# Side chains at a nanobody interface with a HEAT repeat protein

The target is a PBS lyase HEAT domain repeat-containing protein from Desulfovibrionaceae.

Target sequence: MARFRELKAGLVQALTSDDWSKQVESLAGERPGDLIGPLFQMLLHRDDLVRWRAVEAFGLIVSSLARRDMEAARVVMRQMMWRLNEESGNIGWGVAEAMGAILAGHEGLAREYHSILVSYVREAGGDICHGNYLDNAALRRGVLWGLGRLAQTRPELARKALPDLLLVLDPARGVEGKTAAEAVECHDAVARGLACWVLGLLAEFGGSLGPDVRNAVTAQMEDQTGLELFQDGRLIRTTVGDLSREALKRLA

Starting nanobody, numbered sequentially: EVQLVESGGGLVQAGDSLRLSCTASGRTSSIKGTAWFRQAPGKEREFVSVILPKILFTDYADSVRGRFSISADSAKNTVYLQMNSLKPEDTAVYYCAVLLRVRMPRIRKPEGYDHWGQGTQVTVSS

Structure prediction before any mutation:
């Protein structure tokens, strides 16, 4: 208990500093496995910047863990999958984002788990009962951010989500065969903005995606719905339309 | 335009450490990443390490992983390569290179880089 509190305090100090990523890398070099519990608590921190830096810190710390003990890193991945399961009693705030950061940081884990990450936003054709699709819109937004993060370092793996990203941008296709409650969730403007952001990153880091993608992103240019986006160590306030226009520059 | 100056090379004994520096000047705000390559006599340039600070990404060639460490000091426009446990096989001219646009499939290839330094000699005697 005293050691857990000590590690948690050290982690909070690192996450609040100007050189936070270097301090996290230093902590990850010692005993990365001991930091996993404190990191899960940081996903619930009241300061939004600390929560988001904890997401990125998962990437750095679990990559360090995997170099020493790949099975211990797989245990962390299974813990994250359980936390996203509704039966766990947790909502799993920040967990899908952390999965994305982990996969962005470690090739072996990315190859093993990218399909799981994609499955959380993949509708299962006419068979909802067999999919991993997350019913909670905020959790799906987290998956989209995680896919964007993965696109920066492993665009070939994140590209597997291309059909799902296009479906997010196609409101007409999202409503057939759904209840009224399910149809409302399909019209998530924030998710459309994040999908534009991911498509832009896929193009920037991985190369051209073609005119169908450009057309789908263009359709979002005038949407002034606001959102916060964690990017480059900072939280920025933006809109769906802003993300669409930025993505179009990358798609050109 | 971007200019790169490497420093920190020299003659050392096997097992020693050296730290190379790559300092950028000019239009440094356009730099998205910095890599080290090396070239031994009669061989092609080979990838050593890369850092992309904005996306928290580093990578290393297998031959140096665990012995070399890359880091960046953005305030000084400088990237460092800390080389520990040096071996005679590490003898080469070391070049820094920068990229202005990230294409991950080319991150380990010389063709992925836009500007190059003139190189600094590292010689490791047994």
């Amino acid at each position: 208990m005293a050691r857990f509190r000590e590690l948690k305090a050290g982690l909070v100090q690192a996450l609040t500093s100007d050189d936070w990523s270097k301090q996290v890398e230093s902590l990850a070099g010692e005993r990365p496995g001991d930091l996993i519990g404190p990191l899960f608590q940081m996903l619930l921190h009241r300061d939004d910047l600390v929560r988001w830096r904890a997401v990125e810190a998962f990437g750095l710390i679990v990559s360090s863990l995997a170099r020493r003990d790949m099975e211990a890193a797989r245990v962390v991945m299974r813990q994250m999958m359980w936390r996203l399961n509704e039966e766990s009693g947790n909502i799993g705030w920040g967990v899908a984002e952390a999965m994305g950061a982990i996969l962005a940081g470690h090739e072996g884990l990315a190859r093993e788990y990218h399909s799981i990450l994609v499955s959380y936003v993949r509708e299962a054709g006419g068979d909802i009962c067999h999919g991993n699709y997350l019913d909670n819109a905020a959790l799906r937004r987290g998956v989209l951010w995680g896919l964007g993060r993965l696109a920066q370092t492993r665009p070939e793996l994140a590209r597997k989500a291309l059909p799902d990203l296009l479906l997010v941008l196609d409101p007409a296709r999202g409503v057939e065969g759904k209840t009224a409650a399910e149809a409302v969730e399909c019209h998530d403007a924030v998710a459309r903005g994040l999908a534009c952001w991911v498509l832009g990153l896929l193009a920037e880091f991985g190369g051209s995606l073609g005119p169908d993608v450009r057309n789908a992103v263009t359709a979002q240019m005038e949407d002034q719905t606001g959102l916060e986006l964690f990017q480059d160590g900072r939280l920025i306030r933006t809109t769906v339309g802003d993300l669409s226009r930025e993505a179009l520059k990358r798609l050109a | 335009e971007v200019q790169l100056v490497e420093s920190g090379g020299g003659l050392v004994q096997a097992g020693d450490s050296l730290r190379l520096s790559c300092t950028a000047s000019g239009r440094t705000s356009s730099i998205k990443g910095t890599a080290w390559f090396r070239q031994a006599p009669g061989k092609e340039r080979e990838f050593v390490s890369v850092i992309l600070p904005k996306i928290l990404f580093t990578d290393y060639a297998d031959s140096v992983r665990g012995r070399f460490s890359i880091s960046a000091d953005s305030a000084k426009n400088t990237v460092y390569l800390q080389m520990n446990s040096l071996k005679p096989e590490d003898t080469a001219v070391y070049y820094c290179a920068v990229l202005l646009r990230v294409r991950m499939p080319r991150i380990r290839k010389p063709e992925g880089y836009d500007h190059w330094g003139q190189g600094t000699q590292v010689t490791v005697s047994s």

All structures and binding outcomes here are computed predictions, and none has been tested by experiment.

## Contacts from CDR3 and CDR2

The binder's Met104, in CDR3, rests against the target's Thr153, Pro155 and Phe205, and forms a backbone-to-backbone hydrogen bond with Phe205. What does p.Met104Tyr do?

The variant is predicted to bind far worse, so the starting design remains the incumbent, the best so far. No reliable binding pose emerges. A rigid ring may not fit where flexible methionine does.

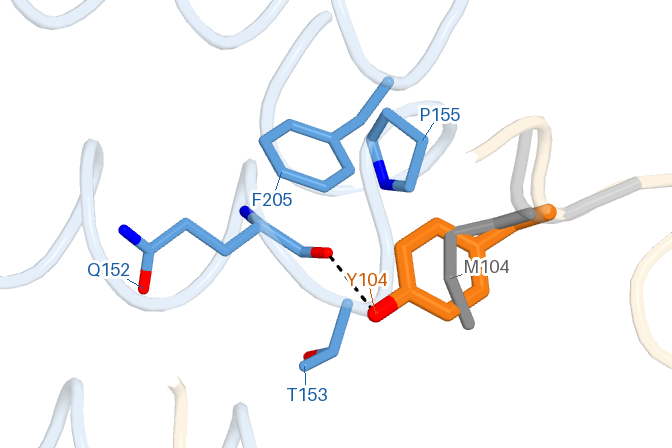
The p.Met104Tyr mutation near the target's Thr153, Pro155 and Phe205, with the old side chain gray, the new one orange and target residues blue. In every panel, a dashed line is a polar contact in that particular model; the text goes by what most predictions agree on, which may be fewer bonds.

Next door, the binder's Arg103 hydrogen-bonds to the backbone of the target's Glu204. How does p.Arg103Leu fare?

It is predicted to bind better and becomes the incumbent. Leucine only grazes the target's Glu204, Phe205 and Gly207, while the binder's Lys54 gains a salt bridge to the target's Asp232. The benefit may come from how the loops settle.

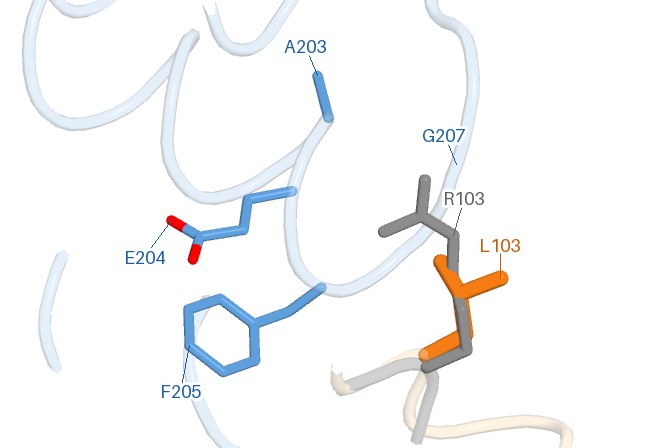
The p.Arg103Leu mutation beside the target's Glu204, Phe205 and Gly207.

In CDR2, the binder's Leu56 lies against the target's Glu56 and Leu60. What follows from p.Leu56Arg?

Predicted binding is about the same, and leucine stays. Arginine leans on the target's Trp20 but also approaches its positively charged Arg149, so packing and repulsion may cancel.

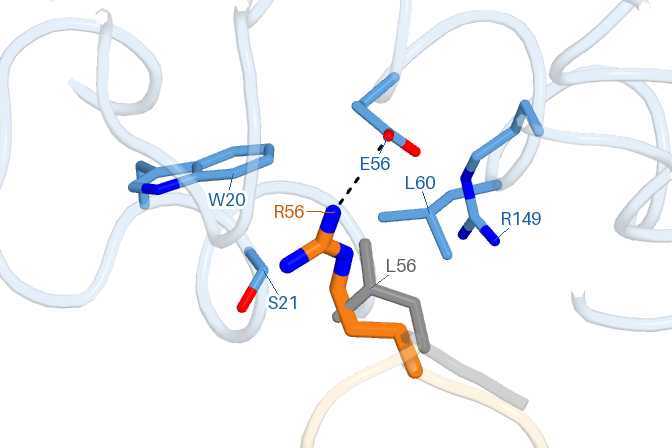
The p.Leu56Arg mutation among the target's Trp20, Glu56, Leu60 and Arg149.

## Along CDR3

The binder's Arg106 has no lasting contact with the target. Does p.Arg106Leu make a difference?

This variant is predicted to bind better, and the mutation is carried forward. Leucine makes no lasting contact either, so contacts do not explain the gain.

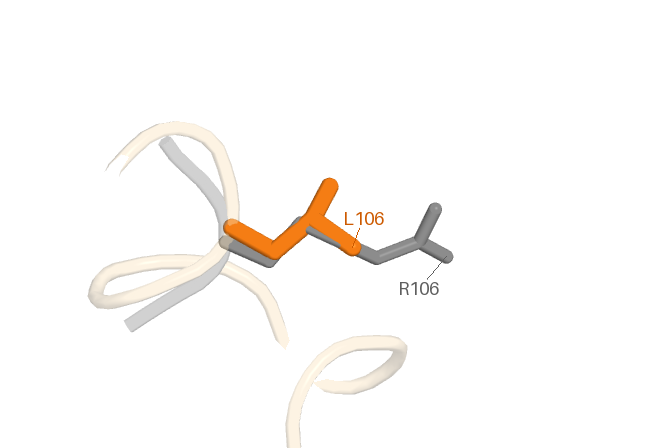
The p.Arg106Leu mutation, with no target residue near enough to draw.

The binder's Leu103 now sits against the target's Gly206. What is the effect of p.Leu103Glu?

The variant is predicted to bind worse and is dropped. Glutamate merely brushes the target's Phe205, and its negative charge may be unwelcome near the target's Glu204.

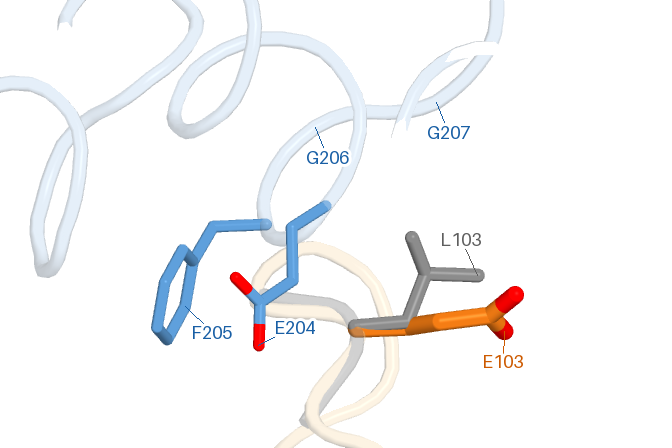
The p.Leu103Glu mutation beside the target's Glu204, Phe205 and Gly206.

The binder's Leu103 touches the target's Gly206, and its Met104 contacts the target's Thr153, Pro155 and Phe205. What happens when p.Leu103Met and p.Met104His come together?

The pair is predicted to bind far worse, and neither is kept. The model finds no convincing pose. The earlier tyrosine result makes a ring at 104 the suspect, but this variant cannot separate the mutations.

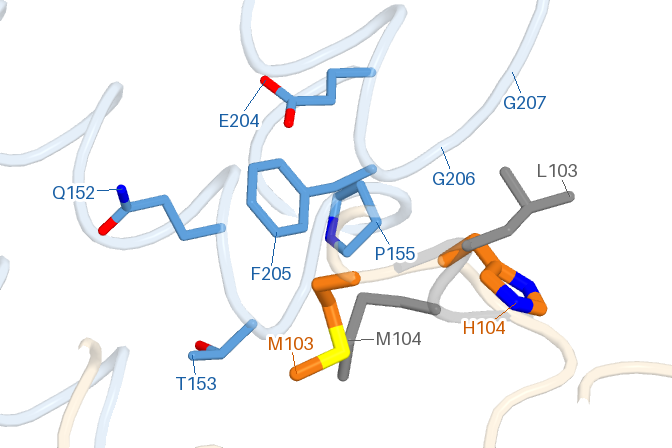
The p.Leu103Met and p.Met104His variant overlaid on the incumbent's pose, near the target's Thr153, Pro155, Phe205 and Gly206.

## In and around the two loops

The binder's Leu56 contacts the target's Trp20 and Glu56, while its Pro105, in CDR3, skims the target's Phe205 and Gly206. How does combining p.Leu56Phe with p.Pro105Asp turn out?

The incumbent stands, as the combination is predicted to bind far worse. It has no dependable pose. The ring could crowd its site, or losing proline could loosen CDR3, and either or both may be responsible.

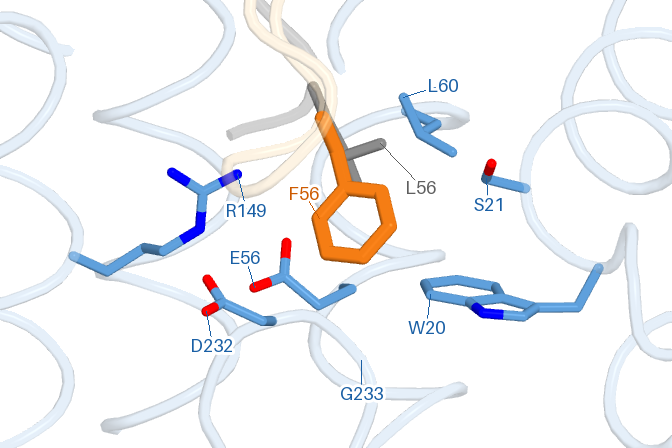
The p.Leu56Phe mutation near the target's Trp20, Glu56, Leu60 and Arg149.

The binder's Leu99, early in CDR3, makes no sustained target contact. What comes of p.Leu99Asn?

Predicted binding is essentially unchanged, and the mutation is not adopted. Asparagine also stays clear of the target, which may explain the tolerance, although the binder's Leu103 loses its contact with the target's Gly206.

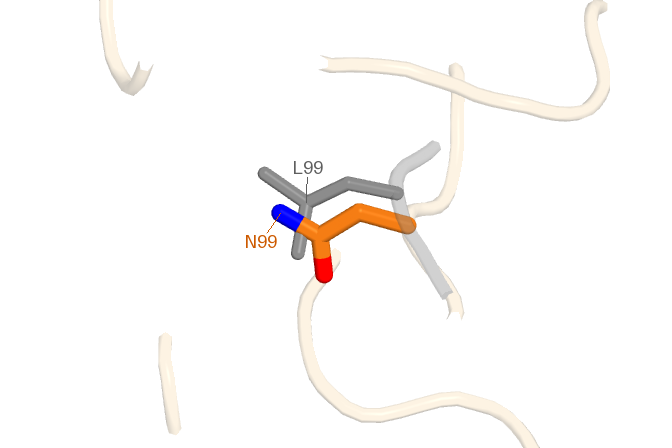
The p.Leu99Asn mutation, with no target residue within drawing range.

In CDR2, the binder's Leu52 has no persistent target contact, and its Lys54 forms the salt bridge with the target's Asp232. What do p.Leu52Ile and p.Lys54Tyr do together?

They are predicted to bind better, and both enter the incumbent. Ile52 stays off the target, while Tyr54 lies against the target's Phe205 and Asp232. That broader packing plausibly outweighs the salt bridge, though a contribution from Ile52 cannot be excluded.

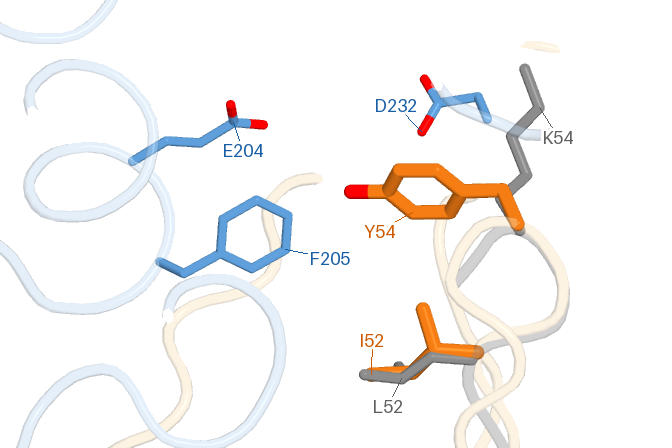
The p.Leu52Ile and p.Lys54Tyr mutations, with the target's Glu204, Phe205 and Asp232.

The binder's Tyr54 spans the target's Phe205 and Asp232, and its Leu103 lightly touches the target's Glu204 and Phe205. What about p.Tyr54Gly with p.Leu103Ile?

This variant is predicted to bind far worse and is set aside. Gly54 hardly reaches the target's Asp232, and Ile103 only grazes its Phe205. Removing the ring seems the likelier cause, but isoleucine's branching next to the backbone could also matter.

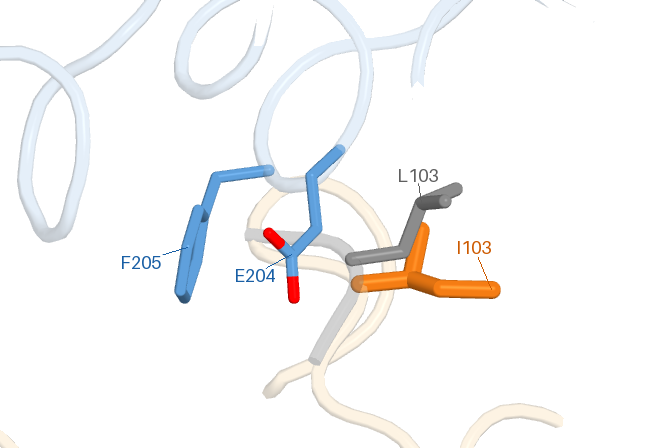
The p.Leu103Ile mutation beside the target's Glu204 and Phe205.

## Facing the target's helices

The binder's Phe57, in CDR2, rests on the target's Thr153. How does p.Phe57Gln compare?

It is predicted to bind far worse, so phenylalanine remains. Glutamine still meets Thr153, so the contact partner alone does not explain the drop. A polar side chain probably covers this spot less well than a broad nonpolar ring.

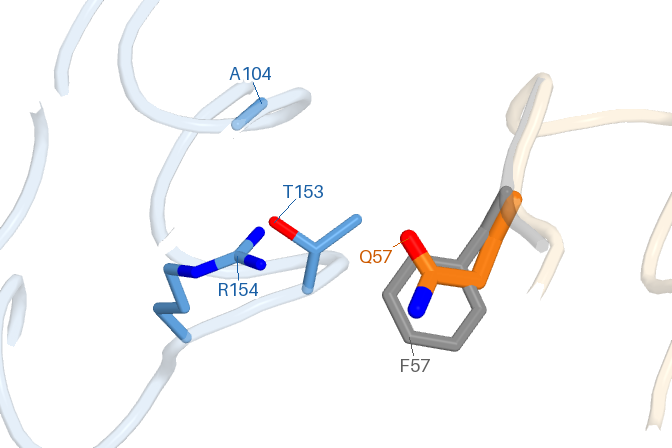
The p.Phe57Gln mutation near the target's Ala104, Thr153 and Arg154.

In CDR3, the binder's Val102 presses against the target's Phe205. Where does p.Val102His lead?

It leads to a variant predicted to bind far worse, and valine is retained. No trustworthy pose is found. Histidine is larger and more polar, and may disrupt a snug hydrophobic fit.

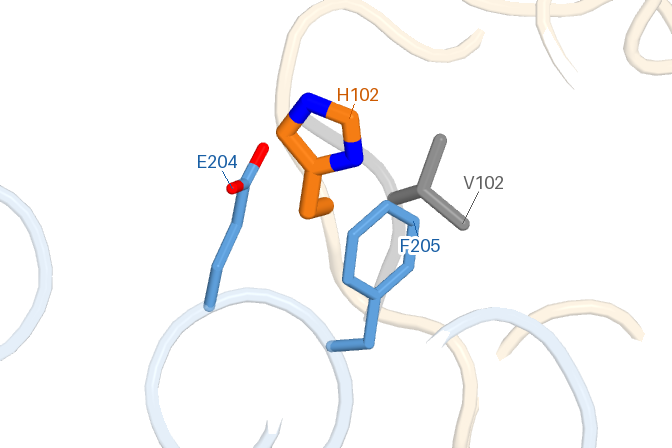
The p.Val102His variant overlaid on the incumbent's pose, beside the target's Glu204 and Phe205.

The binder's Leu56 nestles against the target's Trp20, Glu56 and Leu60. What does p.Leu56Tyr bring?

The variant is predicted to bind far worse and is discarded. Tyrosine contacts the target's Trp20, Ser21 and Glu56 but not Leu60, and the binder's framework residue Ala72 loses its backbone hydrogen bond to the target's Lys22. Since long, flexible arginine is tolerated here, the trouble may be a rigid ring that shifts the binder.

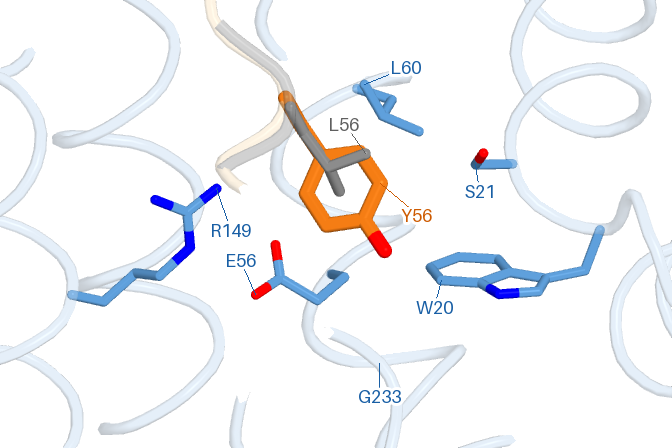
The p.Leu56Tyr mutation among the target's Trp20, Ser21, Glu56 and Leu60.

## Either side of the target's Phe205

The binder's Tyr54 contacts the target's Phe205 and Asp232. What results from p.Tyr54Phe, which removes only the hydroxyl?

The variant is predicted to bind worse, and tyrosine keeps its place. Phenylalanine retains the Phe205 contact but loses Asp232, suggesting that the hydroxyl supplies useful reach and a polar tip suited to the aspartate.

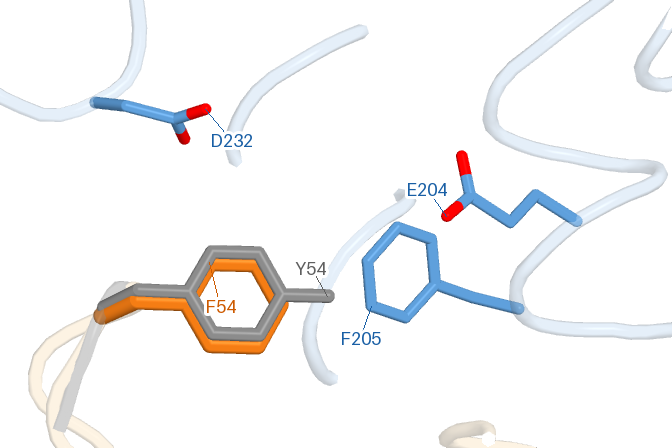
The p.Tyr54Phe mutation near the target's Glu204, Phe205 and Asp232.

The binder's Leu103 just brushes the target's Glu204 and Phe205. How does p.Leu103Asp fare?

It is predicted to bind worse, leaving the incumbent unchanged. Aspartate makes only glancing contact with the target's Phe205. As with glutamate, a negative charge near the target's Glu204 is a plausible cause.

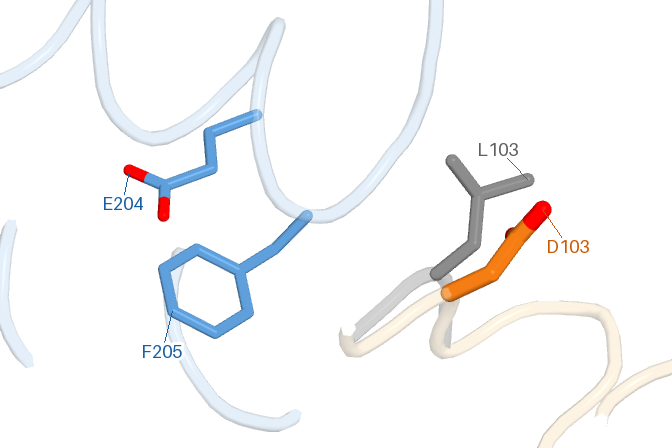
The p.Leu103Asp mutation beside the target's Glu204 and Phe205.

## The whole interface

The best design overall carries p.Leu52Ile, p.Lys54Tyr, p.Arg103Leu and p.Arg106Leu. It is predicted to bind far better than the starting nanobody, with a confidently modelled interface.

Final sequence: EVQLVESGGGLVQAGDSLRLSCTASGRTSSIKGTAWFRQAPGKEREFVSVIIPYILFTDYADSVRGRFSISADSAKNTVYLQMNSLKPEDTAVYYCAVLLRVLMPLIRKPEGYDHWGQGTQVTVSS

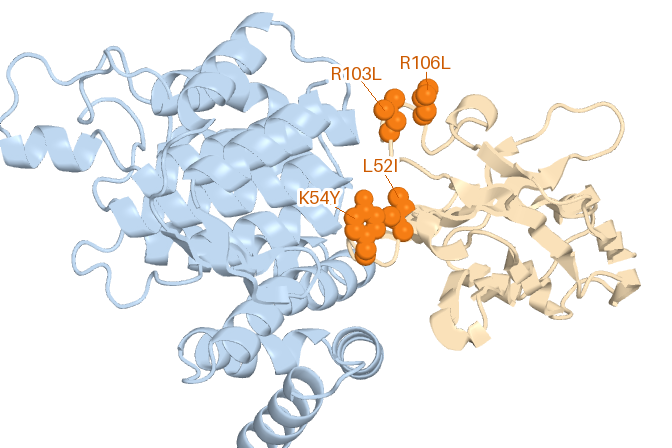
The final complex, with the target pale blue, the binder pale orange and the side chains that differ from the start as orange spheres.

What does this target want from a binder?

The predictions favor surrounding the target's Phe205 with largely nonpolar side chains, here the binder's Tyr54, Ile55, Val102 and Met104. They favor a hydroxyl-bearing ring at 54 that also reaches the target's Asp232, a compact hydrophobic residue at 102, and flexible methionine at 104. The binder's Phe57 supplies a nonpolar face for the target's Thr153, and its Leu56 suits the site formed by the target's Trp20, Glu56 and Leu60.

Hydrogen bonds involving backbone atoms complete the modelled interface, joining the binder's Ile55 to the target's Arg149, Ala72 to Lys22, Arg101 to Glu204 and Met104 to Phe205. Leucine is favored over arginine at binder positions 103 and 106, despite little or no direct contact.

On the binder, the predictions argue against tyrosine at 56 or 104, histidine at 102, glutamine at 57, acidic residues at 103, and removing the hydroxyl at 54.